# Shaping a nanobody against a TenpIN toxin

How can a binder grip a surface where flexible, charged side chains lie among aromatic and aliphatic ones? Polar groups must be compensated for the water they lose, while nonpolar groups need a close fit. This site, built from helices, strands and loops, poses both problems at once.

The target is a TenpIN family toxin from an Actinobacillus type III toxin-antitoxin system, and the binder is a 125-residue nanobody. Every structure here, and every gain, loss or lack of change, is computed rather than measured.

Target sequence: MLVKILGCDFAIPLHSNIKKGFILGINQETGIKHGLDYLKAICITDKTKYIGDRYYLKERQEFNKINNAQKHIIQEFEKFVKKYIKAVQEQNENILRTNYRNTTLVYYHHLLGITTK

Starting nanobody: QVQLQESGGGLVQAGGSLRLSCAASGGTVSKLSVGWFRQAPGKEREFVAASYSYNGDTYYADSVRGRFTISRDNAKNTVYLEMNSLKPEDTAVYYCAATDEDYGDLDEGYEYDFWGQGTQVTVSS

In silico complex, binder last:
Amino acid sequence: MLVKILGCDFAIPLHSNIKKGFILGINQETGIKHGLDYLKAICITDKTKYIGDRYYLKERQEFNKINNAQKHIIQEFEKFVKKYIKAVQEQNENILRTNYRNTTLVYYHHLLGITTK
Amino acid sequence: QVQLQESGGGLVQAGGSLRLSCAASGGTVSKLSVGWFRQAPGKEREFVAASYSYNGDTYYADSVRGRFTISRDNAKNTVYLEMNSLKPEDTAVYYCAATDEDYGDLDEGYEYDFWGQGTQVTVSS
């Protein structure tokens, strides 16, 4: 899913076993969640390279859920990124180690306006 | 700031039922993701049930699925946990928790910013 927030264009991937994101489904036997993975969002400059990934959504029901929730996803993803920026600026290692473990957002500090490290 | 107060705990016979209430103030339950946790003596706090604020999707721990129901009453600004077919192993202090974020893993305690003081549930055999 492509989302513009904070002056950046993000591609939010569809993954299994997500910890943060928009949940499309849960395996009730395992508790494994799948959906849009906010931890693995990629800031992009050329949107044409990511349009093909969007076309690989396998299920019409999941596509409809994402389309119906677009405003909600944009608002929640913006909160997610803003909390990350604040945690980095305040050097809040507890939040970074728990809520943002292994996030791709570490690669986009320069685009997010984070001036140090 | 959101404040949460649990009530409705007590002593009940095995096979019985209880409904816990979590009254919220300083925030609106319909805009919060909410959860119930429990802690038995000498054990770590464990996840019981949760509800996302968007669409109201609900999730349950395996040990309570089919017996417990989380719900909301927006007019009363209150969250409920209906507990049926209670077992002695359900004996614990039950905590209500909330967050204004709708993207987290709600079975993890660190996702929640607001916690109640707890209400004791005791299930006798």

Numbering runs sequentially along each chain, not by an antibody scheme. All swaps are in the binder, and each round is compared with the parent sequence, the leading design at that point.

## Round 1: D to M at position 102, Y to P at position 103

What happens when these CDR3 neighbours both become nonpolar?

Prediction: The pair is expected to reduce affinity greatly. In the parent, binder D102 hydrogen-bonds to target H72. Binder Y103 lies against target K20, G21, Y38, E76, K79 and F80, and pairs its backbone with G21. The variant has no reliable placement, perhaps because methionine lacks the carboxylate and proline lacks both the aromatic ring and a backbone NH.

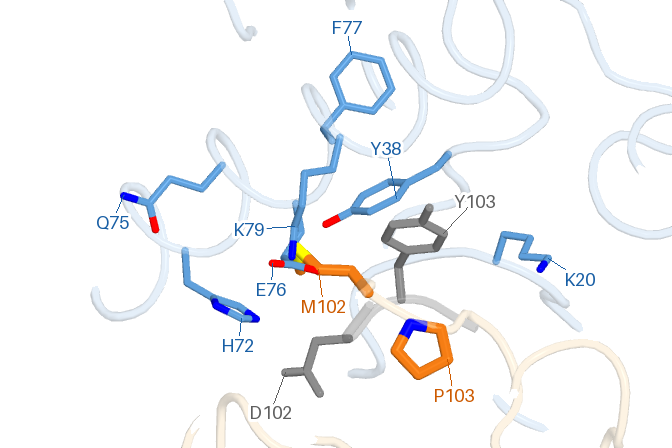
Y to P at position 103 and D to M at position 102, overlaid on the parent's pose near target Y38, H72 and E76, with old side chains gray, new ones orange and target residues blue. The close-ups each come from a single predicted structure, whose polar contacts are dashed; the discussion ignores those that don't recur across predictions.

## Round 2: Y to F at position 59, Y to H at position 103

Can other rings replace these CDR2 and CDR3 tyrosines?

Prediction: The variant is expected to be a weaker binder. Binder Y59 rests on target I26, which phenylalanine could plausibly also do. Histidine is smaller and more polar than Y103 and may fill its space poorly, but the new binding geometry is uncertain.

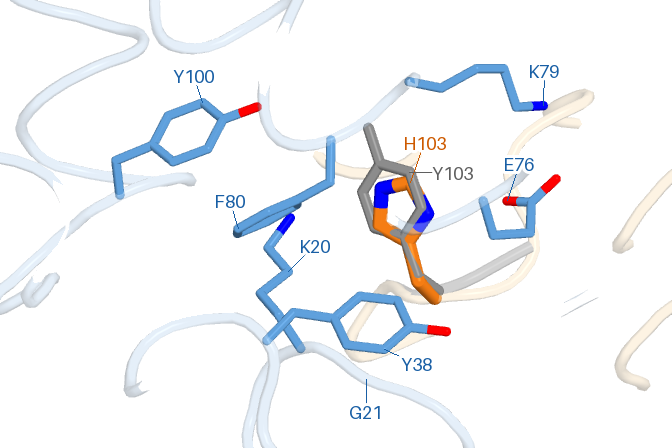
Y to H at position 103, with target G21, Y38 and F80.

## Round 3: Y to R at position 103, Y to L at position 110

How do a cation and an aliphatic group fare in CDR3?

Prediction: The combination is predicted to be severely damaging. No dependable pose emerges. Arginine would bring positive charge near target K20 and K79, while leucine removes the flat face that binder Y110 lays against target T98 and N99.

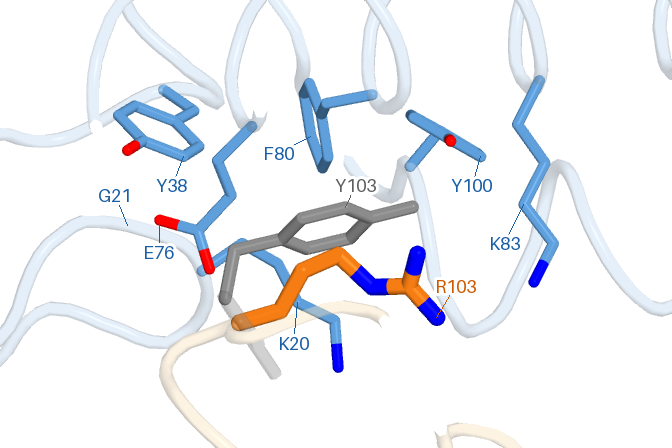
Y to R at position 103, with target K20, E76 and F80.

## Round 4: Y to V at position 103, D to W at position 105

What if CDR3 loses one ring and gains another?

Prediction: The modelled interface deteriorates sharply. The parent's D105 forms a salt bridge with target K33 and a backbone hydrogen bond with target K19. Tryptophan cannot supply that charge, and valine probably falls short of the tyrosine's partners. The variant cannot be positioned with confidence.

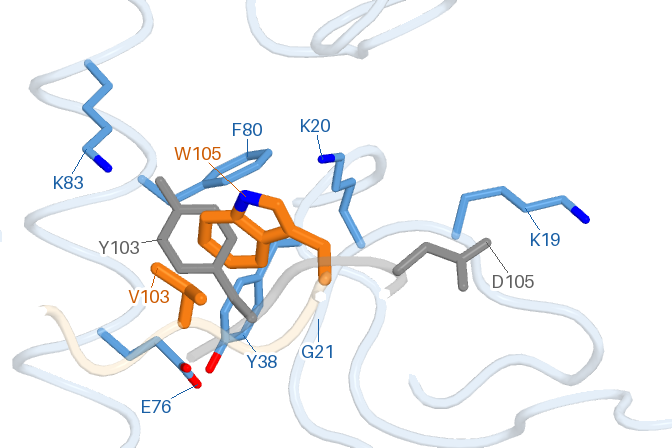
Y to V at position 103 and D to W at position 105, with target K19, Y38 and F80.

## Round 5: Y to W at position 59, Y to V at position 103

How does the same valine do alongside a larger CDR2 ring?

Prediction: These swaps are expected to hurt badly. Again the pose is unresolved. The shared valine is a natural suspect, although tryptophan might also crowd target I26.

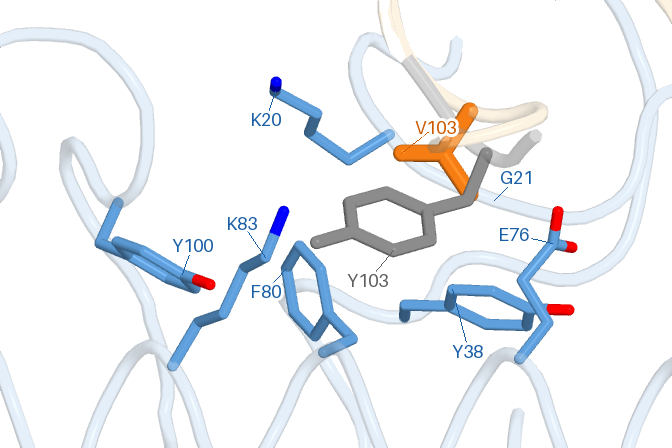
Y to V at position 103, with target G21, Y38 and F80.

## Round 6: E to K at position 101, D to E at position 102

What follows from reversing one CDR3 charge and extending its neighbour?

Prediction: The variant is expected to be a much weaker binder. Lysine removes binder E101's salt bridge to target K83, and glutamate's extra carbon could misalign the hydrogen bond to target H72. With no trustworthy pose, neither explanation can be singled out.

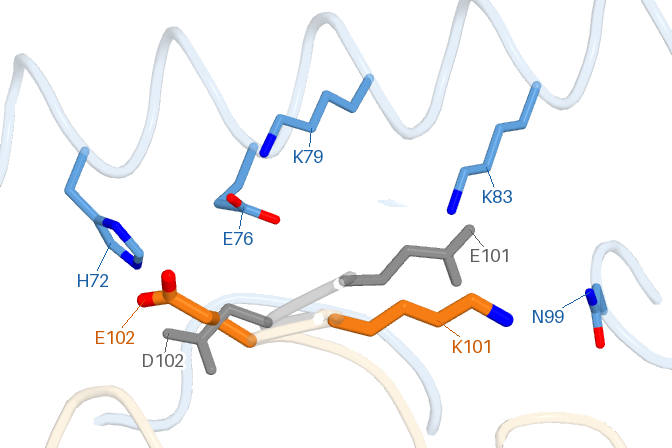
E to K at position 101 and D to E at position 102, with target H72, E76 and K83.

## Round 7: Y to D at position 59, Y to L at position 110

Can these positions do without aromatic rings?

Prediction: The pair is expected to reduce affinity substantially. The binder finds no settled orientation, even with Y103 intact. Aspartate seems a poor partner for nonpolar target I26, and leucine may cover target T98 and N99 less well.

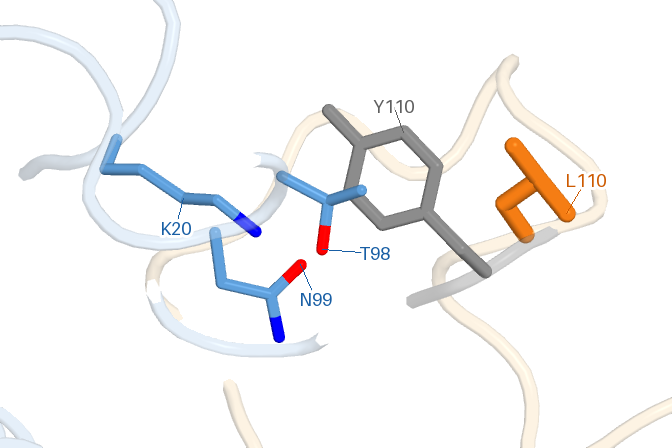
Y to L at position 110, with target T98 and N99.

## Round 8: D to N at position 102, Y to S at position 103

What do small, neutral polar groups offer here?

Prediction: The modelled interface deteriorates greatly. Asparagine keeps aspartate's shape without its charge, and serine keeps a hydroxyl without the ring. The placement is unreliable, suggesting that hydrogen-bonding ability alone is insufficient beside target H72, Y38 and F80.

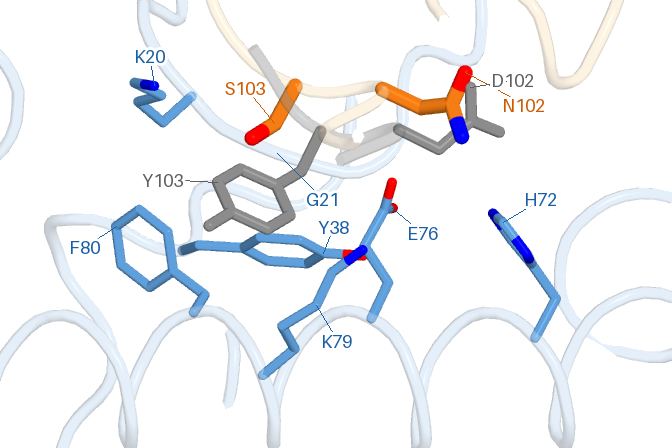
D to N at position 102 and Y to S at position 103, with target Y38, H72 and F80.

## Round 9: T to S at position 58

Does removing one CDR2 methyl group matter?

Prediction: The swap is expected to enhance affinity. Neither residue contacts the target consistently, so contacts do not explain the gain; an effect on loop shape is possible. S58 joins the parent sequence.

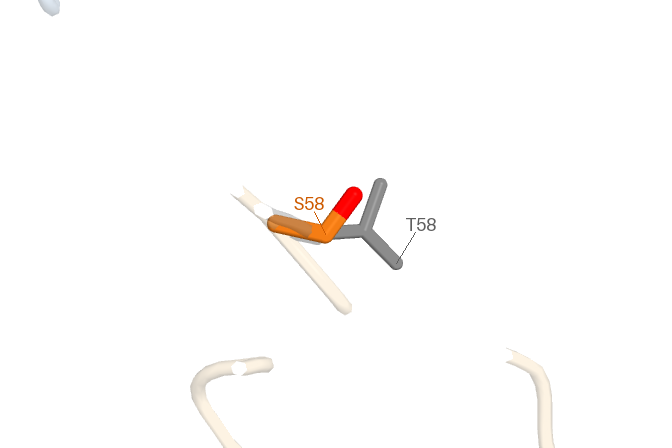
T to S at position 58, with no target residue near enough to draw.

## Round 10: Y to L at position 103, E to W at position 111

How does a more hydrophobic CDR3 perform?

Prediction: The change is predicted to be highly damaging. Tryptophan gives up binder E111's salt bridge with target K20, and leucine may not reproduce tyrosine's broad, flat contact. No convincing complex results.

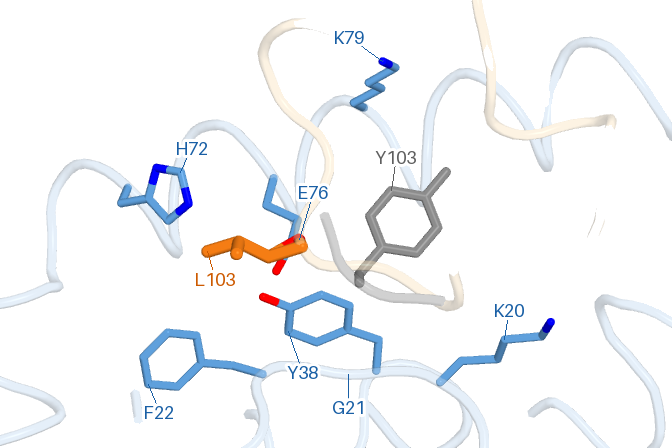
Y to L at position 103, with target G21, Y38 and E76.

## Round 11: Y to F at position 54, G to S at position 104

What if CDR2 loses a hydroxyl and CDR3 gains one?

Prediction: The swaps are expected to hurt. Binder F54 still sits against target F22, A69 and H72, but lacks tyrosine's hydrogen bond to the backbone of target N68. Serine, like glycine, only grazes target K19 and K20. Binder D100 gains a salt bridge to target K83, apparently too little compensation. The lost hydroxyl is a plausible but unproven cause.

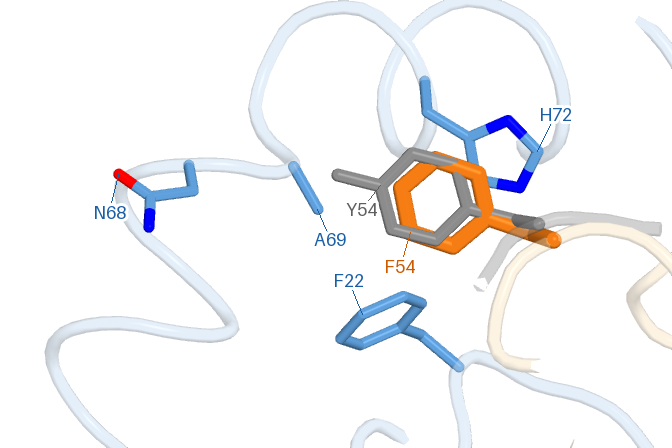
Y to F at position 54, with target F22, N68, A69 and H72.

## Round 12: Y to Q at position 59

Can an amide stand in for this ring?

Prediction: The variant is expected to be a weaker binder. In the current parent, Y59 touches target I26 and K33. Glutamine hydrogen-bonds to K33 but leaves I26, suggesting that the new bond does not repay the lost nonpolar contact.

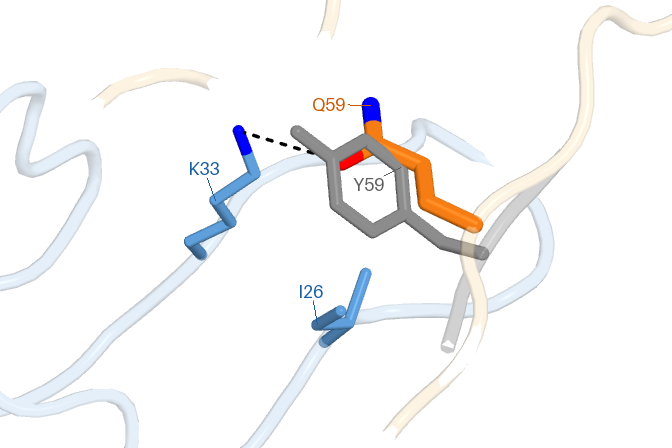
Y to Q at position 59, with target I26 and K33.

## Round 13: D to W at position 105

What does this swap do alone?

Prediction: It is expected to reduce affinity steeply. The parent's aspartate lies against target K19 and pairs with target K33, whereas the variant has no credible pose. Lost charge, added bulk or both could be responsible, and this swap may have sufficed for round 4's decline.

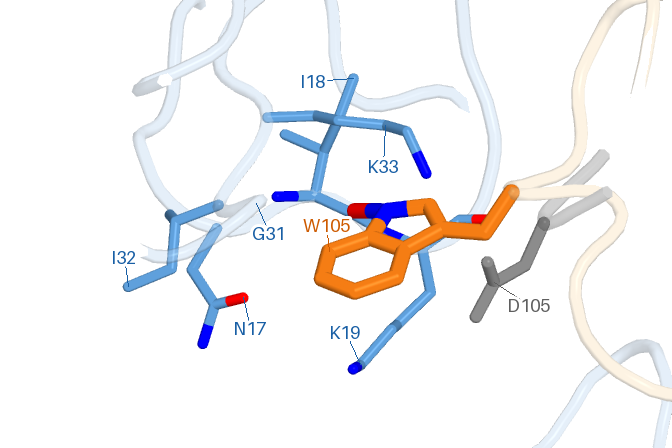
D to W at position 105, with target K19 and K33.

## Round 14: E to R at position 101, G to A at position 104

How does CDR3 respond to a charge reversal and an added methyl?

Prediction: The modelled interface improves. Binder R101 still touches target K83, but trades the salt bridge for like-charge proximity to target K20 and K83. A104 only brushes target K19 and K20, and binder D105 loses its backbone bond to K19. These contacts do not explain the gain, though alanine might stiffen the loop. Both swaps are carried forward.

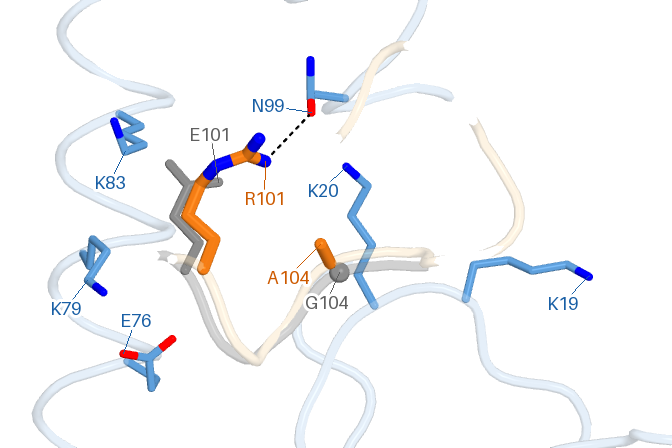
E to R at position 101 and G to A at position 104, with target K19, K20 and K83.

## Round 15: D to L at position 57, Y to Q at position 59

What happens when the glutamine returns with a leucine nearby?

Prediction: The pair is predicted to be advantageous. Binder D57 scarcely reaches target I26, whereas L57 nestles against both I23 and I26. Q59 touches target K33 but loses tyrosine's I26 contact and its hydrogen bond to K33. Binder N55 gains a hydrogen bond to the backbone of target I23. Leucine plausibly supplies the nonpolar cover missing in round 12, although it is never tested alone. Both swaps enter the parent sequence.

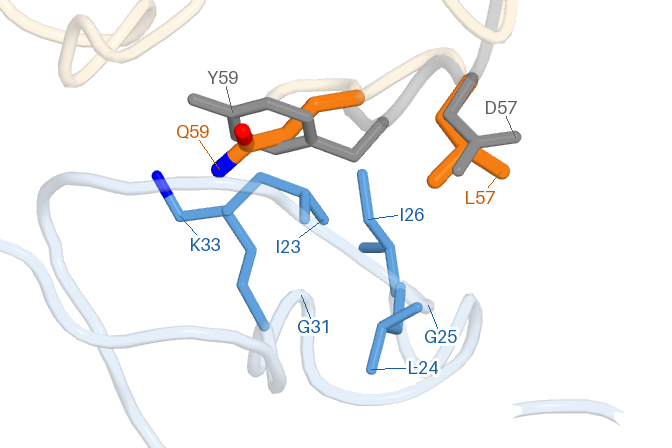
D to L at position 57 and Y to Q at position 59, with target I23, I26 and K33.

## Round 16: Y to D at position 103, L to G at position 106

Can CDR3 accommodate smaller residues at both sites?

Prediction: The swaps are expected to hurt severely. The pose becomes uncertain. Aspartate would replace a ring beside target F80 with a charge near target E76. Binder L106 only skims target K33, but glycine could loosen the loop.

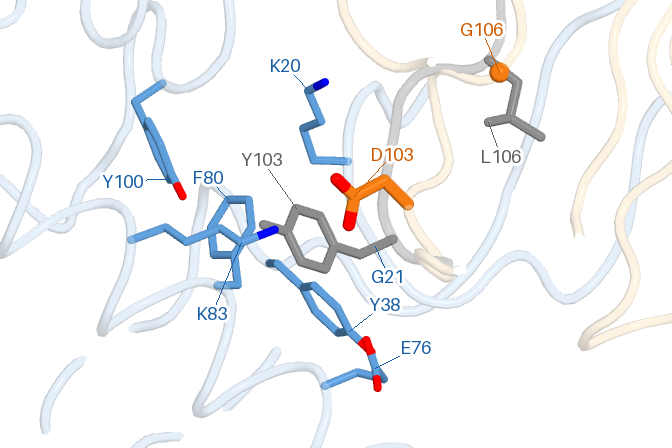
Y to D at position 103 and L to G at position 106, with target Y38, E76 and F80.

## Round 17: D to W at position 105

How does this swap fare in the updated parent?

Prediction: It is expected to give a far weaker binder, again without a reliable placement. This parent's D105 already lacks the backbone bond to target K19, which points toward the K33 salt bridge or tryptophan's bulk as the cause.

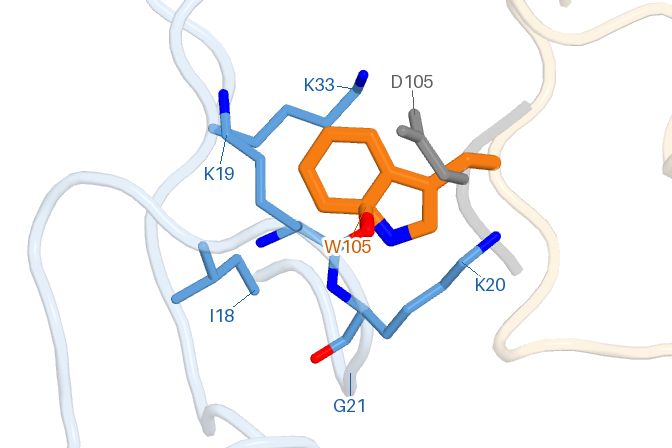
D to W at position 105, with target K19, K20 and K33.

## The resulting design

The best design comes from round 15 and carries L57, S58, Q59, R101 and A104. Its interface is confidently modelled, and it is predicted to bind far better than the starting nanobody.

Final sequence: QVQLQESGGGLVQAGGSLRLSCAASGGTVSKLSVGWFRQAPGKEREFVAASYSYNGLSQYADSVRGRFTISRDNAKNTVYLEMNSLKPEDTAVYYCAATDRDYADLDEGYEYDFWGQGTQVTVSS

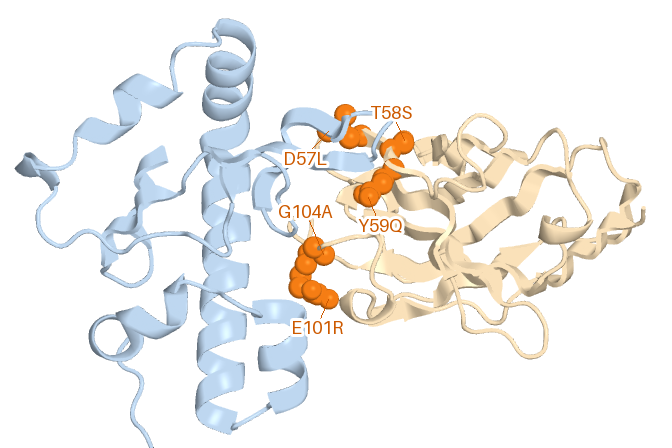
The final complex, with the target pale blue, the binder pale orange and the changed side chains as orange spheres.

## What this target wants

The predictions favor a CDR3 centred on tyrosine at 103, its ring against target Y38 and F80 and its backbone paired with target G21. Every variant replacing it fares worse, though each carries a second swap. The clearest single-position evidence supports aspartate over tryptophan at 105, facing target K33. Paired swaps also argue for keeping binder D102 beside target H72, Y110 against target T98 and N99, and E111 opposite target K20.

In CDR2, the models favor nonpolar cover for target I23 and I26, supplied by binder Y52 and L57, along with tyrosine at 54 against target F22 and serine at 58. They disfavor uncovering I26 or trading the acids at 105 and 111 for bulky rings. Yet not every target lysine needs an acid: arginine at 101 beside K83 is favored, at least together with alanine at 104.